Substitutions in a nanobody modelled against a bacterial NADAR family protein

The target is a bacterial protein of the NADAR family, and the sequence used may represent only one domain of it. The binder is a nanobody of 121 residues.

Target sequence: MQEVYYFQAQKFVGTPHADQIRQVKTPKDAARMGRERSRPLRPDWEQVKDDIMRKAVLRKFETHADIREELLSTGDELIVENAPGDYYWGCGADGSGKNMLGQILVEVREIVRLSNQQ

Starting nanobody: QVQLVESGGGLVQAGGSLRLSCTASGYTDSIVVLAWYRQAPGKERELVAAISRAGLPYYADSVKGRFTISRDNTKNTVSLQMDSLKPEDTAVYYCNAQVYLPREGLRLSFWGQGTQVTVSS

In silico complex, binder last:
Amino acid sequence: MQEVYYFQAQKFVGTPHADQIRQVKTPKDAARMGRERSRPLRPDWEQVKDDIMRKAVLRKFETHADIREELLSTGDELIVENAPGDYYWGCGADGSGKNMLGQILVEVREIVRLSNQQ
Amino acid sequence: QVQLVESGGGLVQAGGSLRLSCTASGYTDSIVVLAWYRQAPGKERELVAAISRAGLPYYADSVKGRFTISRDNTKNTVSLQMDSLKPEDTAVYYCNAQVYLPREGLRLSFWGQGTQVTVSS
Repeated sequence: MQEVYYFQAQKFVGTPHADQIRQVKTPKDAARMGRERSRPLRPDWEQVKDDIMRKAVLRKFETHADIREELLSTGDELIVENAPGDYYWGCGADGSGKNMLGQILVEVREIVRLSNQQ
Repeated sequence: QVQLVESGGGLVQAGGSLRLSCTASGYTDSIVVLAWYRQAPGKERELVAAISRAGLPYYADSVKGRFTISRDNTKNTVSLQMDSLKPEDTAVYYCNAQVYLPREGLRLSFWGQGTQVTVSS
């Protein structure tokens, strides 16, 4: 929820559009504004987007104990983001996508495993 | 299989800074997380900060905003920059490596010998 606002606003950091994304009433509206093609992305978006996603995902699992336990329940399995229309973050329709979100979830699972053993 | 050597501990006044360093050797390609723990007298060892292979950091609430973990892949070194130090940060600090061997299905944990950090008021 707050993670969606953070991720979408980071695309336009340093502009009024980023502030507008943070102010909308729903995460759905924030995602729509983040996809708006009339507004140029920050010049370094392709270089930083993975790190921004990593931070957002880790914060989500730090904040919500129930989904943290669900993540840990996957043990050592690969995690696949089943997003047929997304070939970068998900596996795509034919499974050929990069699954970067699934890879980030595995990375976050390893950190959360350590912090949960406290 | 993995050896960890810490350095950088010492005595510092409250409000001061220290930088800890830990150099890993051996089968470092299998390390999935590098971490700093600390143990004060009479207390259990606690996680302070951790960093993934790809550089994703984690911090305990007690050190957020004051400590920064980083790694240098060319030197196999993980560092902990400790700023705004408080007397309650006094502890022996330990470097830790979490190793995962997927073909063997094994998870292993390796520890350094520790470095003393003392923060005086």

The site is largely helical, comprising target residues between Asp51 and Glu62 and between Val106 and Ser115, flanked by loop residues Asp76 to Leu78 and Gln118. The starting nanobody meets it with all three complementarity-determining regions (CDRs) and framework Leu47. Numbering is sequential along each chain, not by an antibody scheme, and all substitutions are in the binder. Every structure and outcome here is computed, and none is measured in a laboratory. Each trial modifies the best design so far and is compared with it.

Trial 1. Leu56Met with Arg107Lys is predicted to bind worse than the starting design. Leu56, in CDR2, lies against target Arg54, Leu58, Glu107 and Val108, while Arg107, in CDR3, forms salt bridges with target Asp76 and Glu110. The variant cannot be placed reliably on the target. Methionine is more flexible than leucine, and lysine offers fewer hydrogen bond donors than arginine, so either could be responsible.

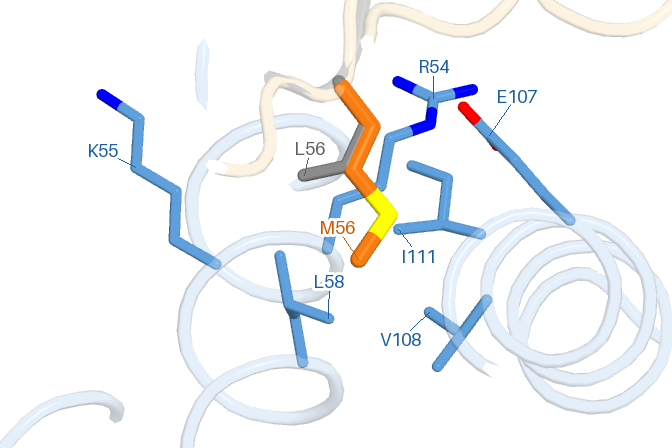
Leu56Met, overlaid on the earlier pose near target Arg54, Leu58, Glu107 and Val108, with the old side chain in gray, the new one in orange and target residues in blue. Here and below, any dashes link polar atoms that lie close in one sampled model; a bond that most other predictions lack is treated as absent in the text.

Trial 2. The combination of Ser52Arg and Arg107His is computed to be unfavorable. Ser52, in CDR2, hydrogen bonds to target Glu107, and the variant has no dependable binding geometry. Arginine may be too long for the serine's place, and a short, mostly neutral histidine is unlikely to preserve the salt bridges of binder position 107.

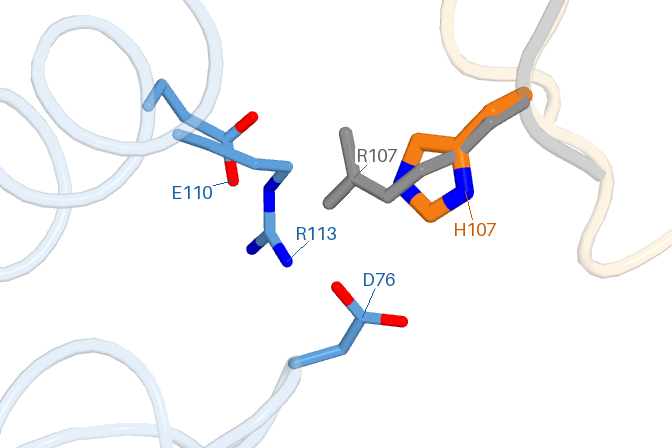
Arg107His, overlaid on the earlier pose beside target Asp76, Glu110 and Arg113.

Trial 3. With Pro57Trp, the nanobody is predicted to bind worse. This CDR2 proline only grazes target Leu58, yet the modelled complex becomes uncertain without it. Direct contacts explain little, although proline may help to hold the loop in shape.

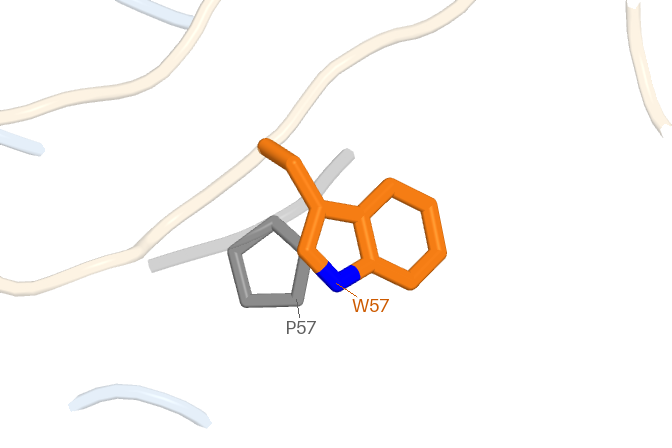
Pro57Trp, with no target residue near enough to be drawn.

Trial 4. Tyr100Asp is computed to be about neutral. The CDR3 tyrosine rests on target Asp76, whereas the aspartate finds no lasting partner. Meanwhile, binder Ala54 gains contact with target Arg54, and binder Leu56 exchanges target Glu107 for Lys55. The ring therefore appears dispensable, but the starting design remains the best so far.

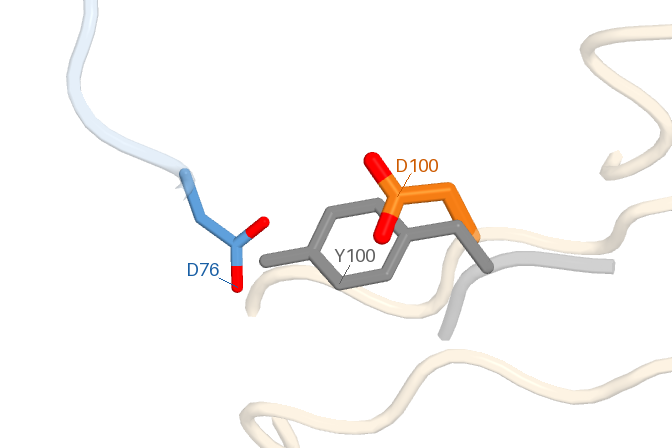
Tyr100Asp beside target Asp76.

Trial 5. Ala54Tyr together with Gly105Arg is predicted to bind better, and both are carried forward. In CDR2, the alanine hardly reaches target Arg54 and Glu107, while the tyrosine packs against both, and binder Leu56 gives up its contact with Glu107. Position 105, in CDR3, makes no persistent contact before or after. The added packing is a plausible explanation, though the two effects cannot be separated.

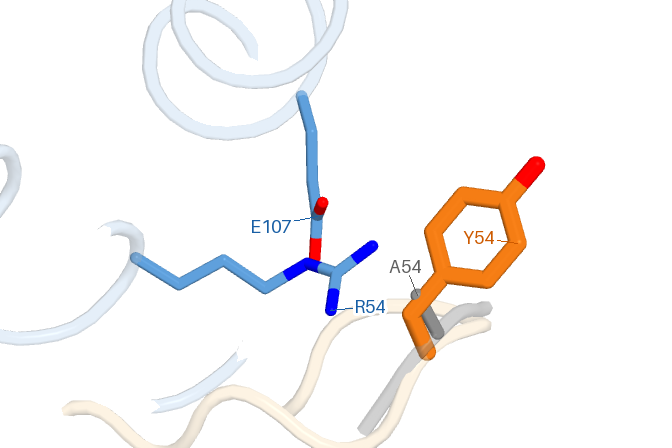
Ala54Tyr with target Arg54 and Glu107.

Trial 6. Val33Lys and Arg107Val are together computed to be strongly unfavorable. Val33, in CDR1, lies on target Glu110 and Leu114, and no credible pose emerges for the variant. The pair brings a charge next to a target leucine and removes the arginine that bridges target Asp76 and Glu110. Either could be costly.

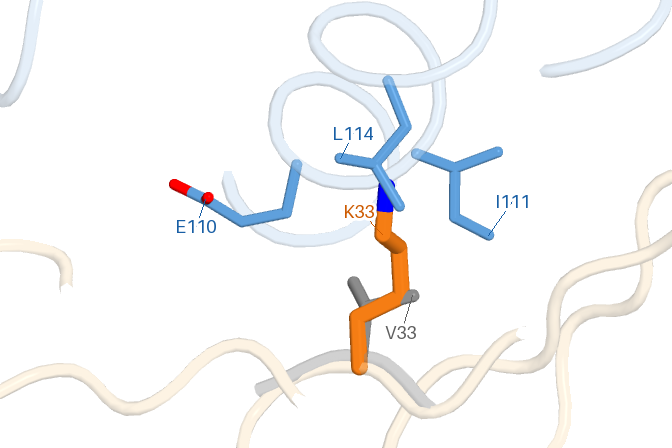
Val33Lys, overlaid on the earlier pose near target Glu110, Ile111 and Leu114.

Trial 7. Tyr58Asp is predicted to bind far worse. The CDR2 tyrosine covers target Glu62, Ile111 and Ser115, and with aspartate the binding mode is unresolved. A small carboxylate probably fails to cover the isoleucine and may be repelled by the glutamate.

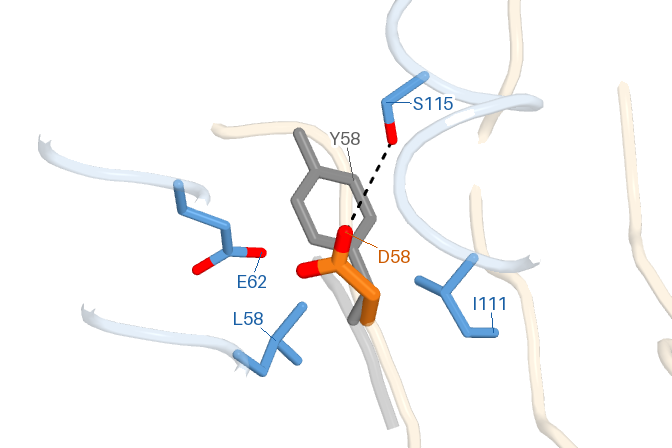
Tyr58Asp among target Leu58, Glu62, Ile111 and Ser115.

Trial 8. Tyr58Phe with Tyr59Phe is also computed to be strongly unfavorable. Both rings remain, but the complex is no longer modelled with confidence. Tyr58 loses a hydroxyl near polar target residues, while Tyr59, which has no regular target contact, loses one that might support the nanobody's own structure. The contacts do not show which matters.

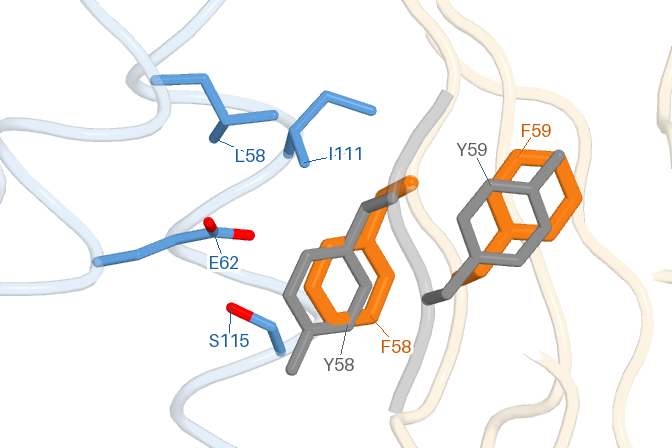
Tyr58Phe and Tyr59Phe, shown with target Leu58, Glu62, Ile111 and Ser115.

Trial 9. Leu56Phe gives a design predicted to bind far worse. The leucine now sits among target Arg54, Lys55, Leu58 and Ile111, and the phenylalanine variant has no reliable placement. Since both residues are hydrophobic, the result suggests that size and shape matter in this space between the helices.

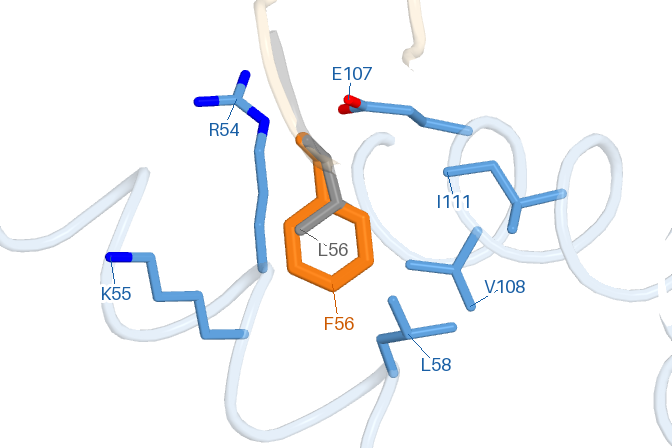
Leu56Phe, overlaid on the earlier pose among target Arg54, Lys55, Leu58 and Ile111.

Trial 10. Pro102Arg is computed to be favorable and enters the best design so far. Neither residue at this CDR3 position touches the target consistently, so contacts do not explain the gain. Greater loop freedom or a distant attraction to acidic target residues is possible.

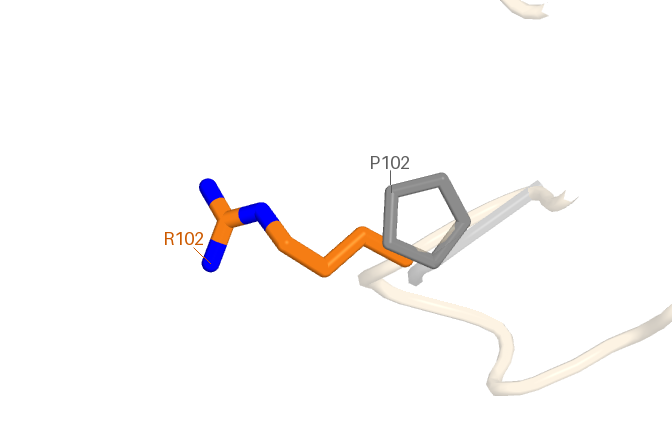
Pro102Arg, with no target residue close enough to appear.

Trial 11. The nanobody carrying Ala35Ile and Leu56Asp is predicted to bind far worse. Ala35, in CDR1, just brushes target Leu114, and Leu56 packs on target Leu58 and Ile111 among others. The variant's position on the target is uncertain. Isoleucine could crowd the first site, and aspartate brings charge into the partly nonpolar second.

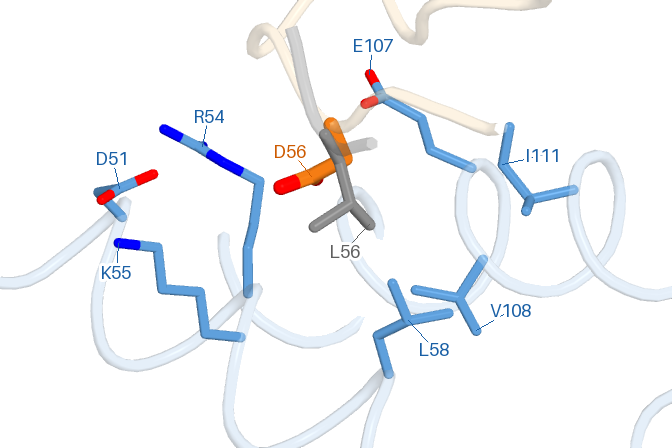
Leu56Asp near target Asp51, Arg54, Lys55, Leu58 and Ile111.

Trial 12. Tyr54His with Tyr100Phe is computed to be favorable, and both are retained. The histidine keeps the tyrosine's packing on target Arg54 and Glu107, and adds hydrogen bonds to both, including a backbone bond with Glu107. Phe100 still rests on target Asp76. Binder Arg102 now hydrogen bonds to the Asp76 backbone and contacts target Leu78, despite nearing the like charge of target Arg109. The new polar contacts may account for the gain, but neither substitution is isolated.

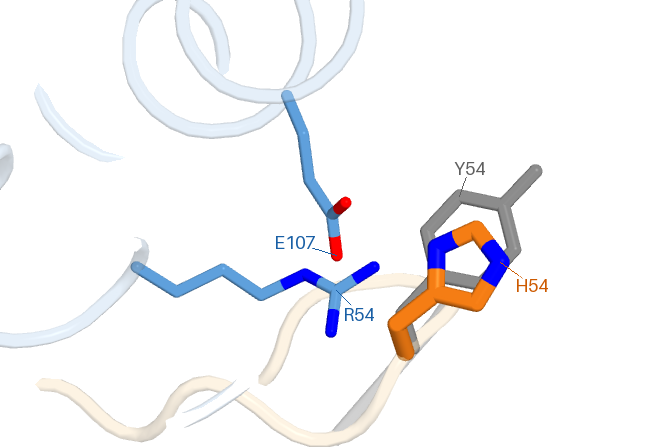
Tyr54His with target Arg54 and Glu107.

Trial 13. Val33Ile and Gln98Glu yield a design predicted to bind better, which becomes the best so far. Isoleucine meets the same target residues as valine, now Glu110, Ile111 and Leu114, whereas Glu98, in CDR3, loses the glutamine's contact with Leu114. Binder Leu56 gains target Val108, binder Leu47 loses its backbone hydrogen bond with target Gln118, and binder Arg107 stops packing on target Arg113. Fuller nonpolar packing is a possible cause, but the contacts are inconclusive.

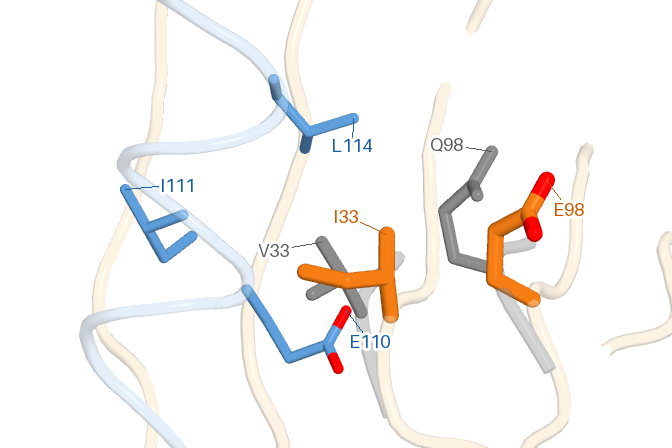
Val33Ile and Gln98Glu, shown with target Glu110, Ile111 and Leu114.

Trial 14. His54Arg with Leu56Ile is computed to be strongly unfavorable. The new arginine forms a salt bridge with target Glu107 and a hydrogen bond to target Gln103, but lies close to the positive target Arg54. Ile56 trades target Lys55 for Glu107, and binder Leu47 loses target Leu114. Repulsion or the altered branching at position 56 may outweigh the added bonds.

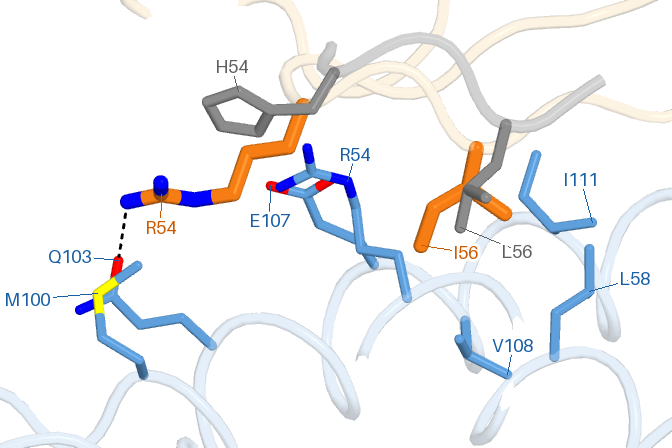
His54Arg and Leu56Ile near target Arg54, Leu58, Gln103, Glu107, Val108 and Ile111.

Trial 15. With Ile33Arg and Pro57Ile, the design is predicted to bind far worse. Ile33 covers target Glu110, Ile111 and Leu114, Pro57 only skims target Leu58 and Ile111, and the variant has no trustworthy pose. The pair repeats two features of earlier losses, a positive charge at position 33 and removal of the proline, without distinguishing them.

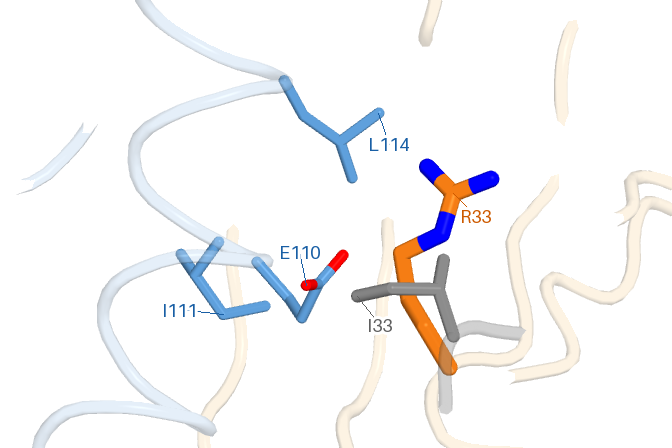
Ile33Arg, shown with target Glu110, Ile111 and Leu114.

Trial 16. Val32Tyr combined with His54Tyr is computed to be strongly unfavorable. Val32, in CDR1, touches target Glu110, and His54 hydrogen bonds to target Glu107, but the variant cannot be positioned with confidence. Tyrosine was accommodated at position 54 earlier, which casts suspicion on the added bulk at position 32, although losing the histidine may contribute.

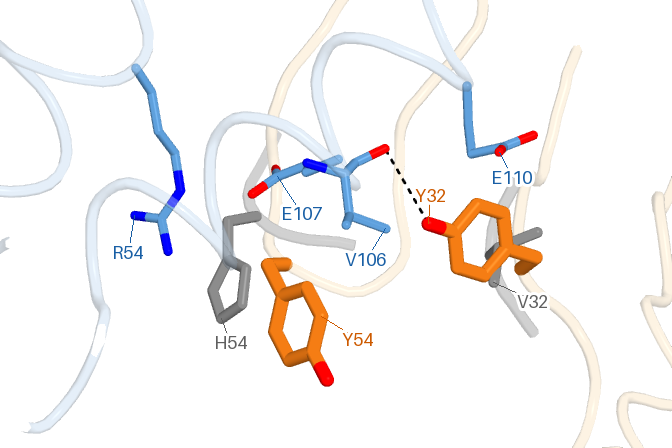
Val32Tyr and His54Tyr near target Arg54, Val106, Glu107 and Glu110.

Trial 17. Leu56Asp alone is predicted to bind far worse. The leucine contacts target Arg54, Lys55, Leu58, Val108 and Ile111, and the aspartate variant lacks a well-defined pose. Despite the two basic neighbors, this position appears to need a well-fitted nonpolar side chain, and this substitution could by itself explain trial 11.

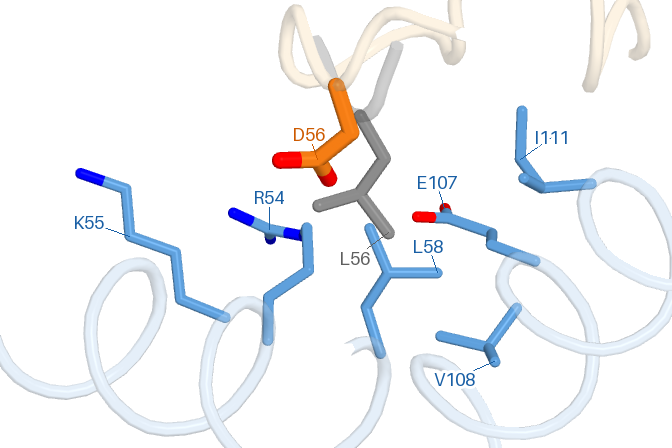
Leu56Asp among target Arg54, Lys55, Leu58, Val108 and Ile111.

The best design overall comes from trial 13 and differs from the start by Val33Ile, Ala54His, Gln98Glu, Tyr100Phe, Pro102Arg and Gly105Arg. It is predicted to bind far better than the starting nanobody, although its modelled interface is only moderately confident.

Final nanobody: QVQLVESGGGLVQAGGSLRLSCTASGYTDSIVILAWYRQAPGKERELVAAISRHGLPYYADSVKGRFTISRDNTKNTVSLQMDSLKPEDTAVYYCNAEVFLRRERLRLSFWGQGTQVTVSS

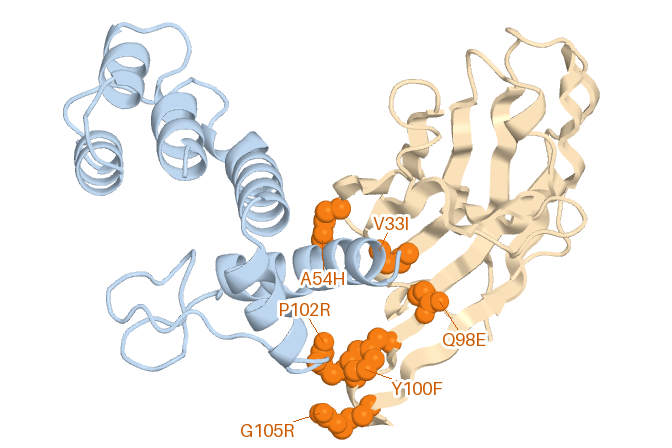
The final complex, with the target in pale blue, the binder in pale orange and side chains that differ from the start as orange spheres.

The predictions favor a binder that covers the target's nonpolar helical surface with closely fitted side chains. Leucine at binder position 56 lies on target Leu58, Val108 and Ile111, and tyrosine at 58 on target Ile111 and Ser115. These two have the clearest support from single substitutions. Isoleucine or valine at binder position 33 covers target Ile111 and Leu114, assisted at Leu114 by framework Leu47.

Around this patch, the favored design meets acidic residues with hydrogen bond donors. Binder Ser52 and His54 engage target Glu107, binder Arg107 bridges target Asp76 and Glu110, binder Arg105 pairs with target Glu77, and binder Arg102 reaches the Asp76 backbone. Binder position 100 appears tolerant.

The predictions argue against aspartate at binder positions 56 and 58, phenylalanine at 56, and replacing Pro57. Less certainly, because they occur only in pairs, they disfavor positive charge at 33, arginine at 52 or 54, bulk at 32, removal of the hydroxyls at 58 and 59, and loss of Arg107.